A nanobody against a CBS domain-containing protein

Our target is a CBS domain-containing protein, with this sequence: MKTGTACNRTVFCVDGNESAREASRLMREHHVGDLVITREERGRRVPVGLVTDRDLVLEVLAQDIDPEMVTVGDLFTGPRLITAAVDEDLEDTVHSMRSHGVRRVPVVDKDGALVGIITMDDMLGLMAGQLLDVTRLISRQTEIEVERRQA

The starting nanobody, numbered sequentially along its chain, is: QVQLVESGGGSVQAGGSLRLSCAASGSTISDYNMGWYRQAPGKQRELVAAILRSGSTNYADFVKGRFTISRDNAKNTVYLQMNSLKPEDTAVYYCKAREIIYGGGEPAYDYWGQGTQVTVSS

A model of the two together, with the target as the first chain:
């Protein structure tokens, strides 16, 4: 399975110049726990950072930084943004996430433009679905065996 | 990782000035969000000023324009210029470096200096 097939393509974005306060409001408004920080490049959205509700708690509130006087770009962008290619194998994305210790990564196309986001929760959902399919196969085999025993 | 050593503390009369220095070694300070914190006896440690990796600054409300945080990357040092000092500013002042390697990933680490005493006499 390709990472692009597994990723969530409904992604909420924020410009790096938006305040931490505004990022919090956007998370509440859209009922999401993360935003991809983007810049526009040749009419395309390019991810430059990632901010989560946990990041805002730990890096703004817990640090006593005024959320109106700091931007998400000041806090959460940098050269160390980990991304995944849309056409790479999902297994490679999982290994990359594990080795870098990240629970979510933006997914990009060949030009670096934002396609979606993939999270640990998305991967757990895929695994749970596969386990359910196996369970249904086992249940159907039991039903067939019972039917064969009846005259 | 990074080691921080504060200096420049001391005793001063109200209305005076001090300049605190935080010299870093082991890592480049431009990779960290840097801050000055203070702790008076019986009180919780509180933010005084922060200078972020981007160069942006943030100040506590009680500073009211009296203090200025700055950074010299060539000397790997962060400064706190404290003007118009008041007795209420008496505290141990700590330098902190906070590393944020991965947004949305592993928890960041705080590295603290030993602190330097500032005493302001009325």
């Amino acid at each position: 399975m390709k990472t692009g097939t597994a990723c969530n393509r409904t992604v909420f974005c924020v410009d790096g110049n938006e305040s931490a306060r505004e990022a919090s409001r956007l998370m509440r408004e859209h009922h999401v726990g993360d935003l991809v920080i983007t810049r526009e490049e040749r009419g395309r959205r390019v991810p430059v950072g990632l901010v989560t509700d946990r990041d805002l708690v730990l890096e703004v509130l817990a640090q006593d930084i005024d959320p109106e006087m700091v931007t998400v770009g000041d806090l959460f962008t940098g050269p160390r943004l980990i991304t995944a290619a849309v056409d790479e194998d999902l297994e490679d994305t999982v290994h990359s996430m594990r080795s870098h210790g990240v629970r979510r990564v933006p997914v990009v196309d060949k030009d670096g433009a934002l396609v979606g986001i993939i999270t640990m929760d998305d991967m757990l959902g895929l695994m749970a679905g596969q386990l359910l399919d196996v369970t249904r196969l086992i249940s159907r085999q039991t039903e067939i065996e019972v039917e064969r025993r009846q005259a | 990782q990074v080691q921080l050593v504060e200096s420049g503390g001391g005793s001063v009369q109200a209305g005076g000035s001090l300049r605190l220095s935080c010299a870093a070694s082991g890592s480049t300070i431009s990779d960290y969000n840097m801050g000055w914190y203070r702790q008076a006896p019986g009180k919780q440690r509180e933010l005084v000023a922060a200078i972020l990796r981007s160069g942006s600054t943030n100040y506590a409300d009680f500073v009211k324009g009296r203090f200025t945080i700055s950074r010299d990357n060539a000397k790997n040092t962060v400064y706190l210029q404290m003007n118009s000092l008041k007795p209420e500013d008496t505290a141990v002042y700590y330098c902190k470096a906070r590393e944020i390697i991965y947004g949305g990933g592993e928890p960041a680490y705080d590295y603290w200096g030993q602190g330097t005493q500032v005493t302001v006499s009325s």

Every structure here, and every effect on binding, comes from computation rather than experiment.

In round one, with aspartate in place of Gly103 and asparagine in place of Gly105, the binder likely ranks far below our baseline, the starting design. Both glycines sit in CDR3, where Gly103 grazes the target's Leu50 and Asp55, and Gly105 brushes its Gly101 and Val102. The variant has no reliable placement on the target. A negative charge near Asp55 could be unwelcome, or the loop may need glycine's flexibility, but we cannot separate the two substitutions.

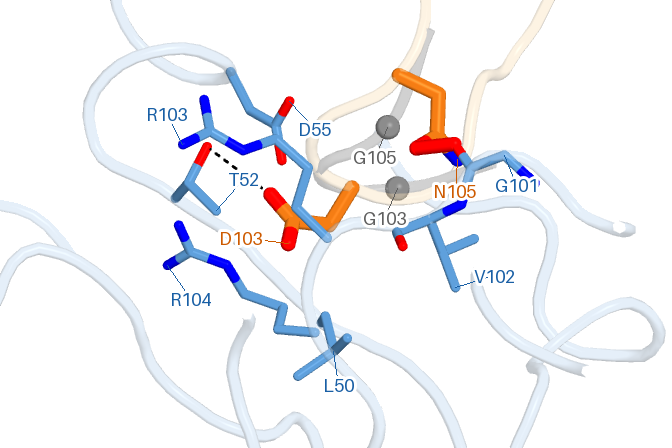
Aspartate in place of Gly103 and asparagine in place of Gly105 near the target's Leu50, Asp55 and Val102, with old side chains gray, new ones orange and target residues blue. Here and below, any dashes link polar atoms that lie close in one sampled model; the discussion ignores those that don't recur across predictions.

In round two, with lysine in place of Gly103, the binder is predicted to bind the target far less tightly. You might expect a positive charge to suit the target's Asp55, yet glycine's faint contacts give way to an uncertain pose. Perhaps a charged group is hard to accommodate beside the target's Leu50, whatever its sign.

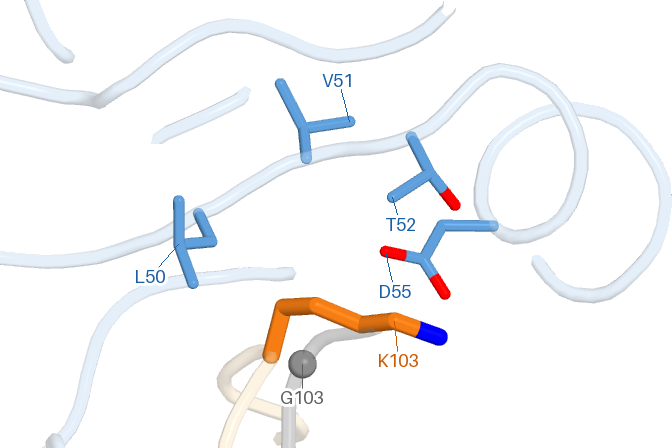
Lysine in place of Gly103, with the target's Leu50, Thr52 and Asp55.

What we model in round three is lysine in place of Asn33 with histidine in place of Tyr102, and the pair appears to impair predicted binding severely. Asn33, in CDR1, lies lightly against the target's Leu75, while Tyr102, in CDR3, skims its Arg80 and Val102. No convincing complex emerges, and such faint original contacts do not tell us which substitution is responsible.

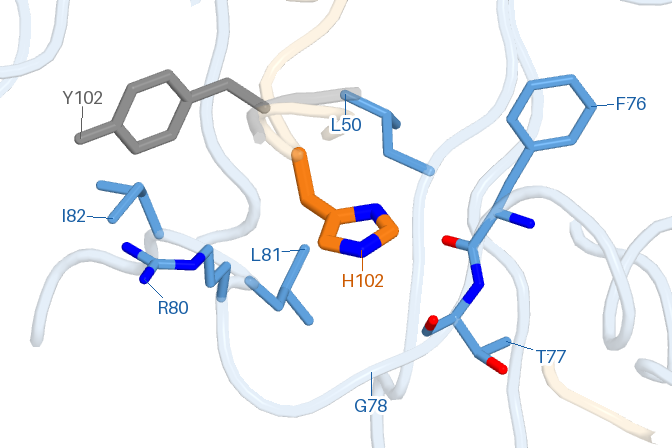
Histidine in place of Tyr102, with the target's Gly78, Arg80 and Leu81.

In round four, with phenylalanine in place of Leu52 and arginine in place of Tyr102, the binder likely ranks above the baseline. Leu52, in CDR2, rests on the target's Asp74 and Leu75. The phenylalanine keeps Asp74 and reaches Ile65 and Val70, a hydrophobic surface that plausibly suits a broad ring. Arg102 hydrogen-bonds to the backbone of the target's His100. The backbones of the binder's Ile101 and Ala108 also gain hydrogen bonds, to the target's Gly78 and Glu59 respectively. The credit belongs to the pair, and we carry both forward.

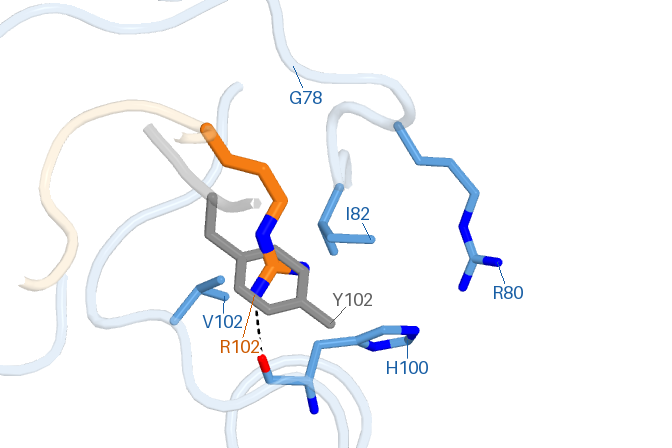
Arginine in place of Tyr102, with the target's Arg80, His100 and Val102.

In round five, with glutamate in place of Asn33, the binder is expected to bind much less tightly. The asparagine only brushes the target's Asp74 and Leu75, but with glutamate the model cannot settle on a pose. Repulsion from Asp74 is conceivable. Since lysine here was also part of a setback, the broader inference is that a long, charged side chain fits poorly.

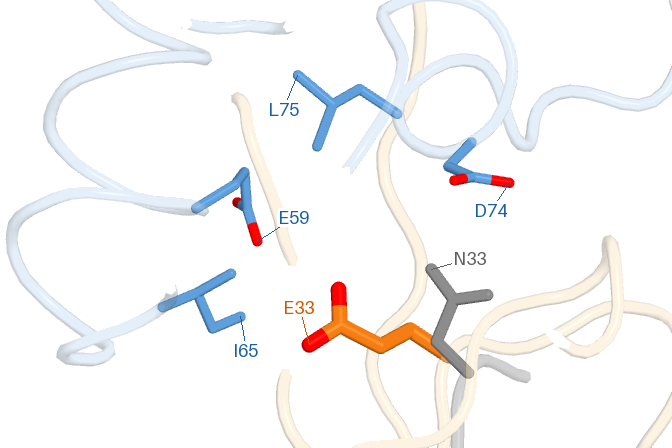
Glutamate in place of Asn33, with the target's Glu59, Asp74 and Leu75.

Round six models isoleucine in place of Pro107, and it is predicted to impair binding greatly. This CDR3 proline leans on Leu58 in a target helix. Isoleucine is hydrophobic too, yet it yields no dependable pose. Proline's ring restricts the backbone, so its job may include holding the loop in shape.

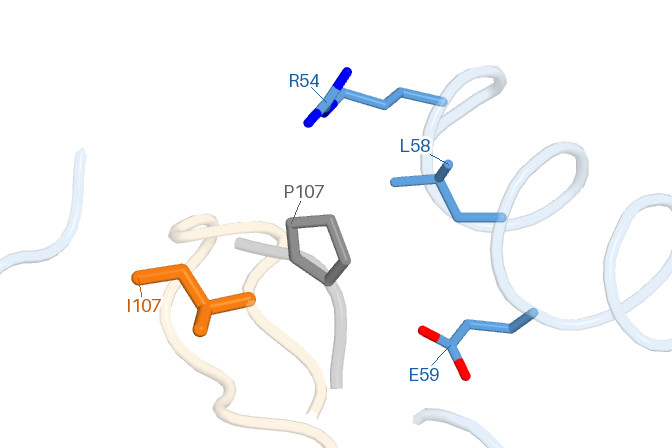
Isoleucine in place of Pro107, laid onto the earlier design's pose beside the target's Arg54, Leu58 and Glu59.

In round seven, with leucine in place of Ile101, the binder likely ranks alongside the baseline. Either side chain at this CDR3 position packs against the target's Glu59 and Phe76, and the backbone bond to Gly78 survives. Leucine adds a backbone bond to the target's Leu75, while the binder's Arg102 loses its bond to His100. It looks like an even trade, and we keep isoleucine.

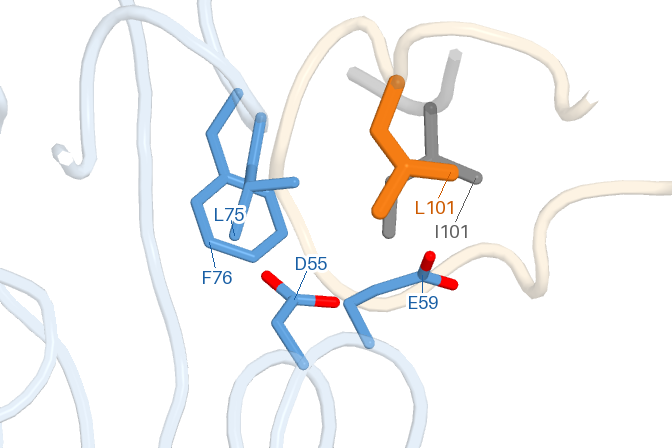
Leucine in place of Ile101, with the target's Glu59, Leu75 and Phe76.

In round eight, with proline in place of Phe52 and leucine in place of Ile101, the modeled binder appears to bind far less tightly. With the pose now unresolved, we can no longer count on the contacts at either position. Leucine alone was tolerated, so suspicion falls on proline. It is too small to cover the target's Ile65 and Val70 as phenylalanine does, and it may distort CDR2.

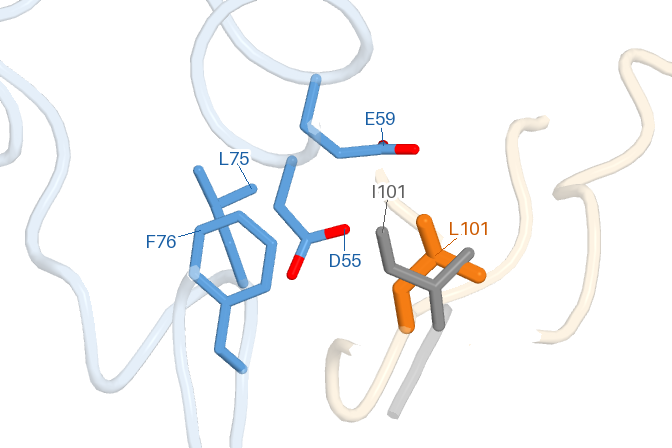
Leucine in place of Ile101, one of this round's substitutions, with the target's Asp55, Glu59 and Phe76.

What we model in round nine is tyrosine in place of Gly103, and it appears to impair computed binding. Where glycine hardly reaches the target, tyrosine packs against Leu50, Leu81, Val102 and Arg104, and hydrogen-bonds to the Arg104 backbone. But look at its neighbors: the binder's Ile101, Arg102 and Gly104 lose their hydrogen bonds to the target's Gly78, His100 and Asp55 respectively. The ring seems to win its contacts at the expense of the surrounding loop.

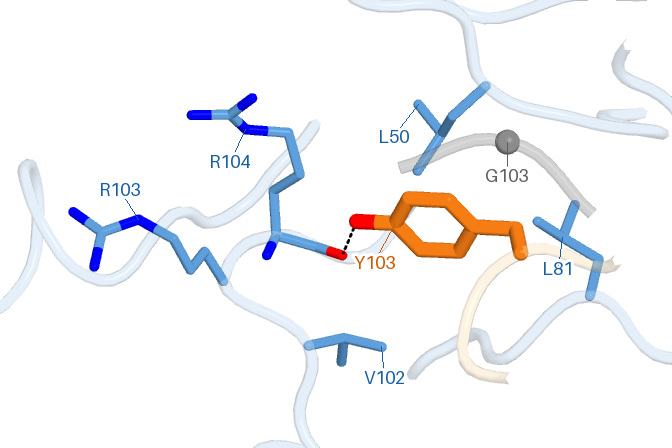
Tyrosine in place of Gly103, with the old binder laid onto the new pose beside the target's Leu50, Leu81, Val102 and Arg104.

In round ten, with asparagine in place of Gly103, the binder likely ranks above the baseline. The asparagine hydrogen-bonds to the backbone of the target's Ile82 and Arg104 and nestles against Ile82 and Val102. A compact, neutral amide can both donate and accept hydrogen bonds, which may explain why it suits a site where the charged and bulky options fared poorly.

The interface adjusts around it. The binder's Asp31 gains a salt bridge to the target's Arg80, and its Ser56 bonds to Asp74. Its Arg53 trades hydrogen bonds with Thr77 for packing on Pro79, and its Ile101 leaves Phe76. Asn103 joins the baseline.

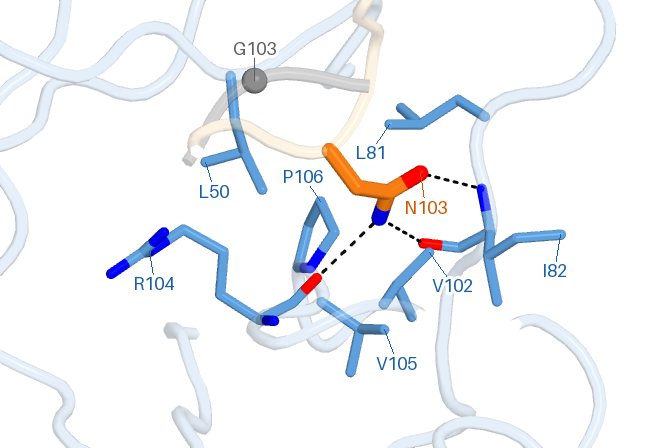
Asparagine in place of Gly103, with the old binder laid onto the new pose beside the target's Ile82, Val102 and Arg104.

In round eleven, with alanine in place of Arg98 and isoleucine in place of Gly104, the binder is predicted to bind less tightly. In CDR3, Arg98 forms a salt bridge with the target's Glu59, and the Gly104 backbone bonds to the target's Arg104. Neither replacement holds a lasting contact. The binder shifts, and its Asp31, Arg53 and Ser56 lose the contacts they just gained. Removing the charge or crowding the loop could each contribute.

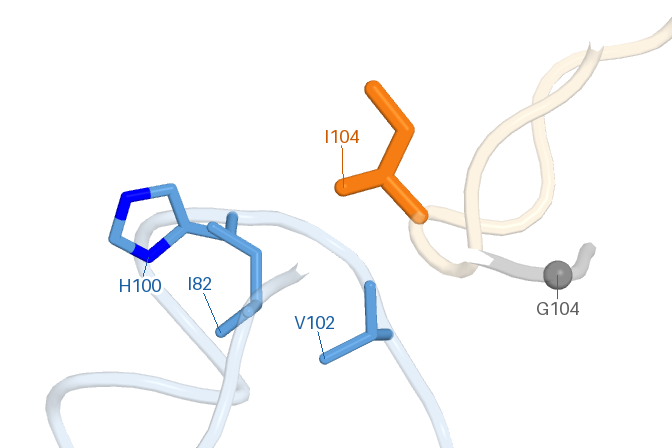
Isoleucine in place of Gly104, with the old binder laid onto the new pose beside the target's Ile82, His100 and Val102.

Round twelve models valine in place of Asn58, and it is expected to enhance binding. Both residues at this CDR2 position only graze the target's Met69, though the binder's framework Tyr37 picks up a hydrogen bond to Gln63. A nonpolar side chain may be a better neighbor for methionine, but the local contacts do not really explain the gain. We keep the valine.

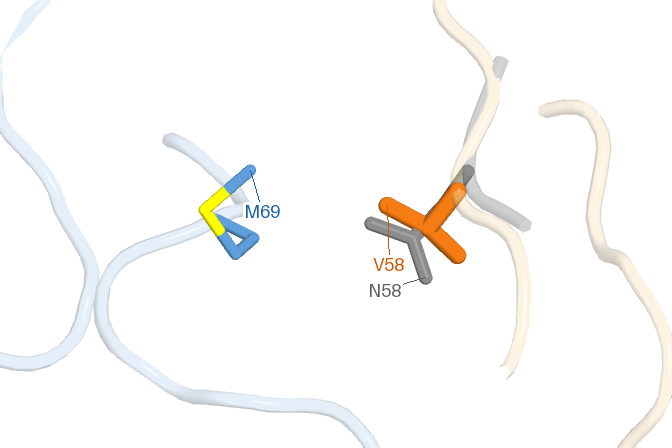
Valine in place of Asn58, with the target's Met69.

In round thirteen, with glutamate in place of Asp31, the binder likely ranks level with the baseline. The salt bridge from this CDR1 position to the target's Arg80 fades to a glancing contact. That suggests the bridge itself is dispensable, at least while the negative charge remains. Aspartate stays.

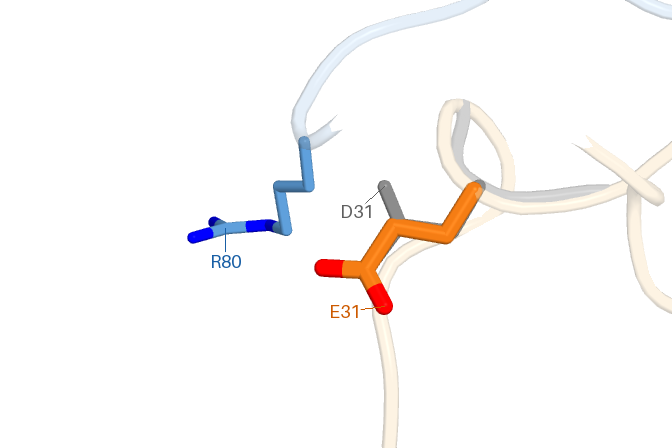
Glutamate in place of Asp31, with the target's Arg80.

In round fourteen, with threonine in place of Asp31, the binder is predicted to bind far less tightly. Threonine also just skims the target's Arg80, so the missing bridge alone cannot be the reason. This time the binder's Arg102 also loses its backbone bond with the target's Leu50 and its packing on Gly78. Perhaps an acidic residue at 31 helps seat CDR3 by offsetting the nearby positive charge.

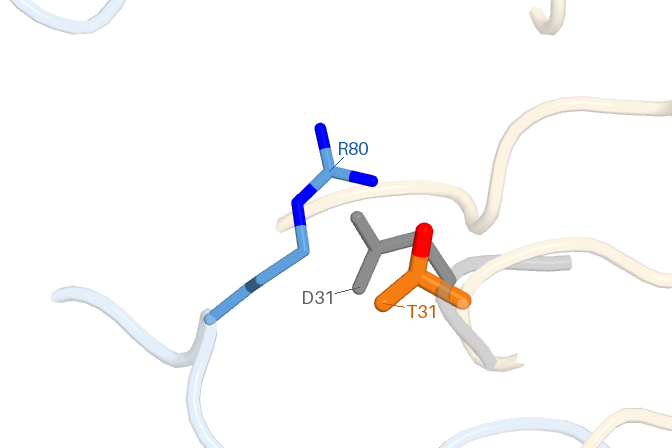
Threonine in place of Asp31, with the target's Arg80.

What we model in round fifteen is isoleucine in place of Ala108, and it appears to impair predicted binding. Either residue at this CDR3 position has only marginal contact with the target's Glu59, and the binder's Ile101 even regains its packing on Phe76. The contacts leave this loss unexplained.

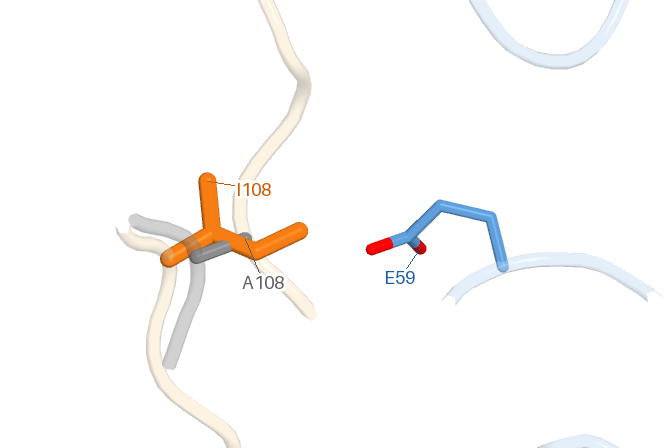
Isoleucine in place of Ala108, with the target's Glu59.

In round sixteen, with phenylalanine in place of Val58 and tyrosine in place of Arg102, the binder likely ranks above the baseline. Where valine just reaches the target's Met69, phenylalanine lies across Ile65, Asp66 and Met69. Tyrosine keeps arginine's backbone bond with the target's Leu50 and its packing on Gly78, Arg80 and Leu81, and adds Thr77. It gives up a hydrogen bond to the Arg80 backbone, but also removes a positive charge from beside that arginine. Better packing and less repulsion are both plausible, and the substitutions go forward together.

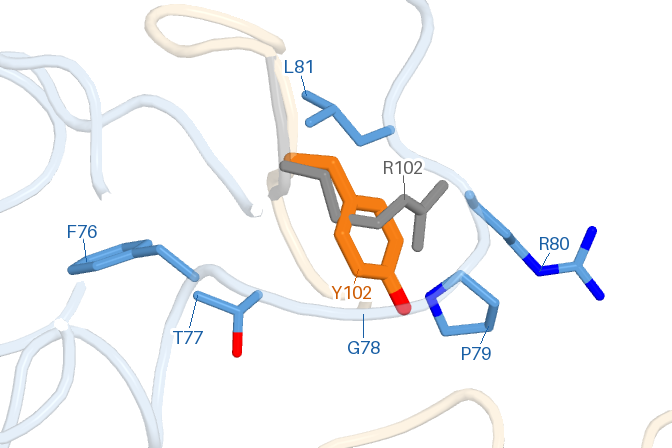
Tyrosine in place of Arg102, with the target's Thr77, Gly78, Arg80 and Leu81.

In round seventeen, with methionine in place of Tyr102, the binder is expected to bind about as tightly as the baseline. Methionine preserves the backbone bond with the target's Leu50 and packs on the same Thr77, Gly78, Arg80 and Leu81, while the binder's Arg53 gains contact with Gly78. An aromatic ring seems unnecessary here, though the baseline retains its tyrosine.

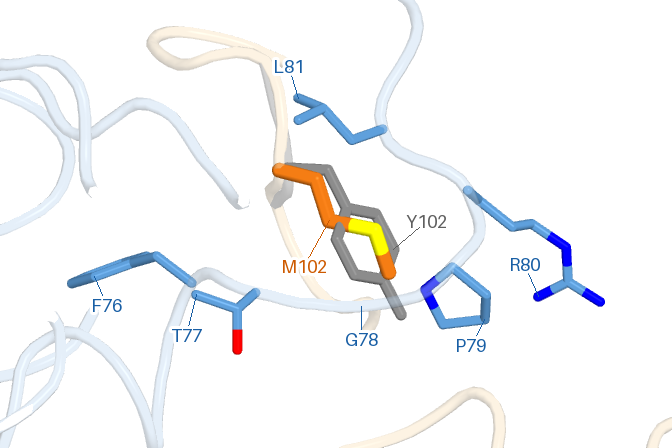
Methionine in place of Tyr102, with the target's Thr77, Gly78, Arg80 and Leu81.

The best design overall is therefore the one from round sixteen, predicted to bind far better than the start, with a confidently modeled interface. It carries Phe52, Phe58 and Asn103, and position 102 is back to its original tyrosine.

Its sequence is: QVQLVESGGGSVQAGGSLRLSCAASGSTISDYNMGWYRQAPGKQRELVAAIFRSGSTFYADFVKGRFTISRDNAKNTVYLQMNSLKPEDTAVYYCKAREIIYNGGEPAYDYWGQGTQVTVSS

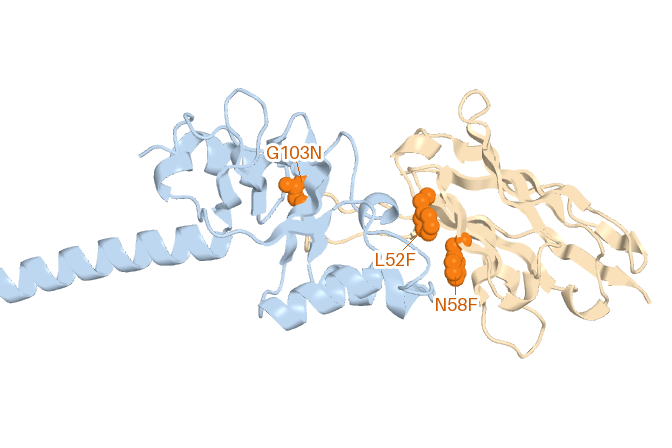
The final complex, with the target pale blue, the binder pale orange and the side chains that differ from the start as orange spheres.

So what does this target want? The predictions favor aromatic side chains at binder positions 52 and 58, covering the target's Ile65, Met69, Val70 and Leu75, although each arrived alongside another substitution. In CDR3 they favor isoleucine or leucine at 101, a sizable neutral residue such as tyrosine or methionine at 102, and asparagine at 103 to bond with the backbone of the target's Ile82 and Arg104. The binder's Gly104 and Gly105 follow, bonding through their backbones to the target's Arg104 and Asp55.

Around these, the favored design keeps Arg98 paired with the target's Glu59, Ser54 and Ser56 bonded to its Asp74, Tyr37 and Lys96 bonded to its Gln63, and an acidic residue at binder position 31. The predictions argue against long, charged side chains at 33, charge or a bulky ring at 103, proline at 52, and isoleucine at 107 or 108. Above all, they favor new contacts that leave CDR3 able to bond with the target through its backbone.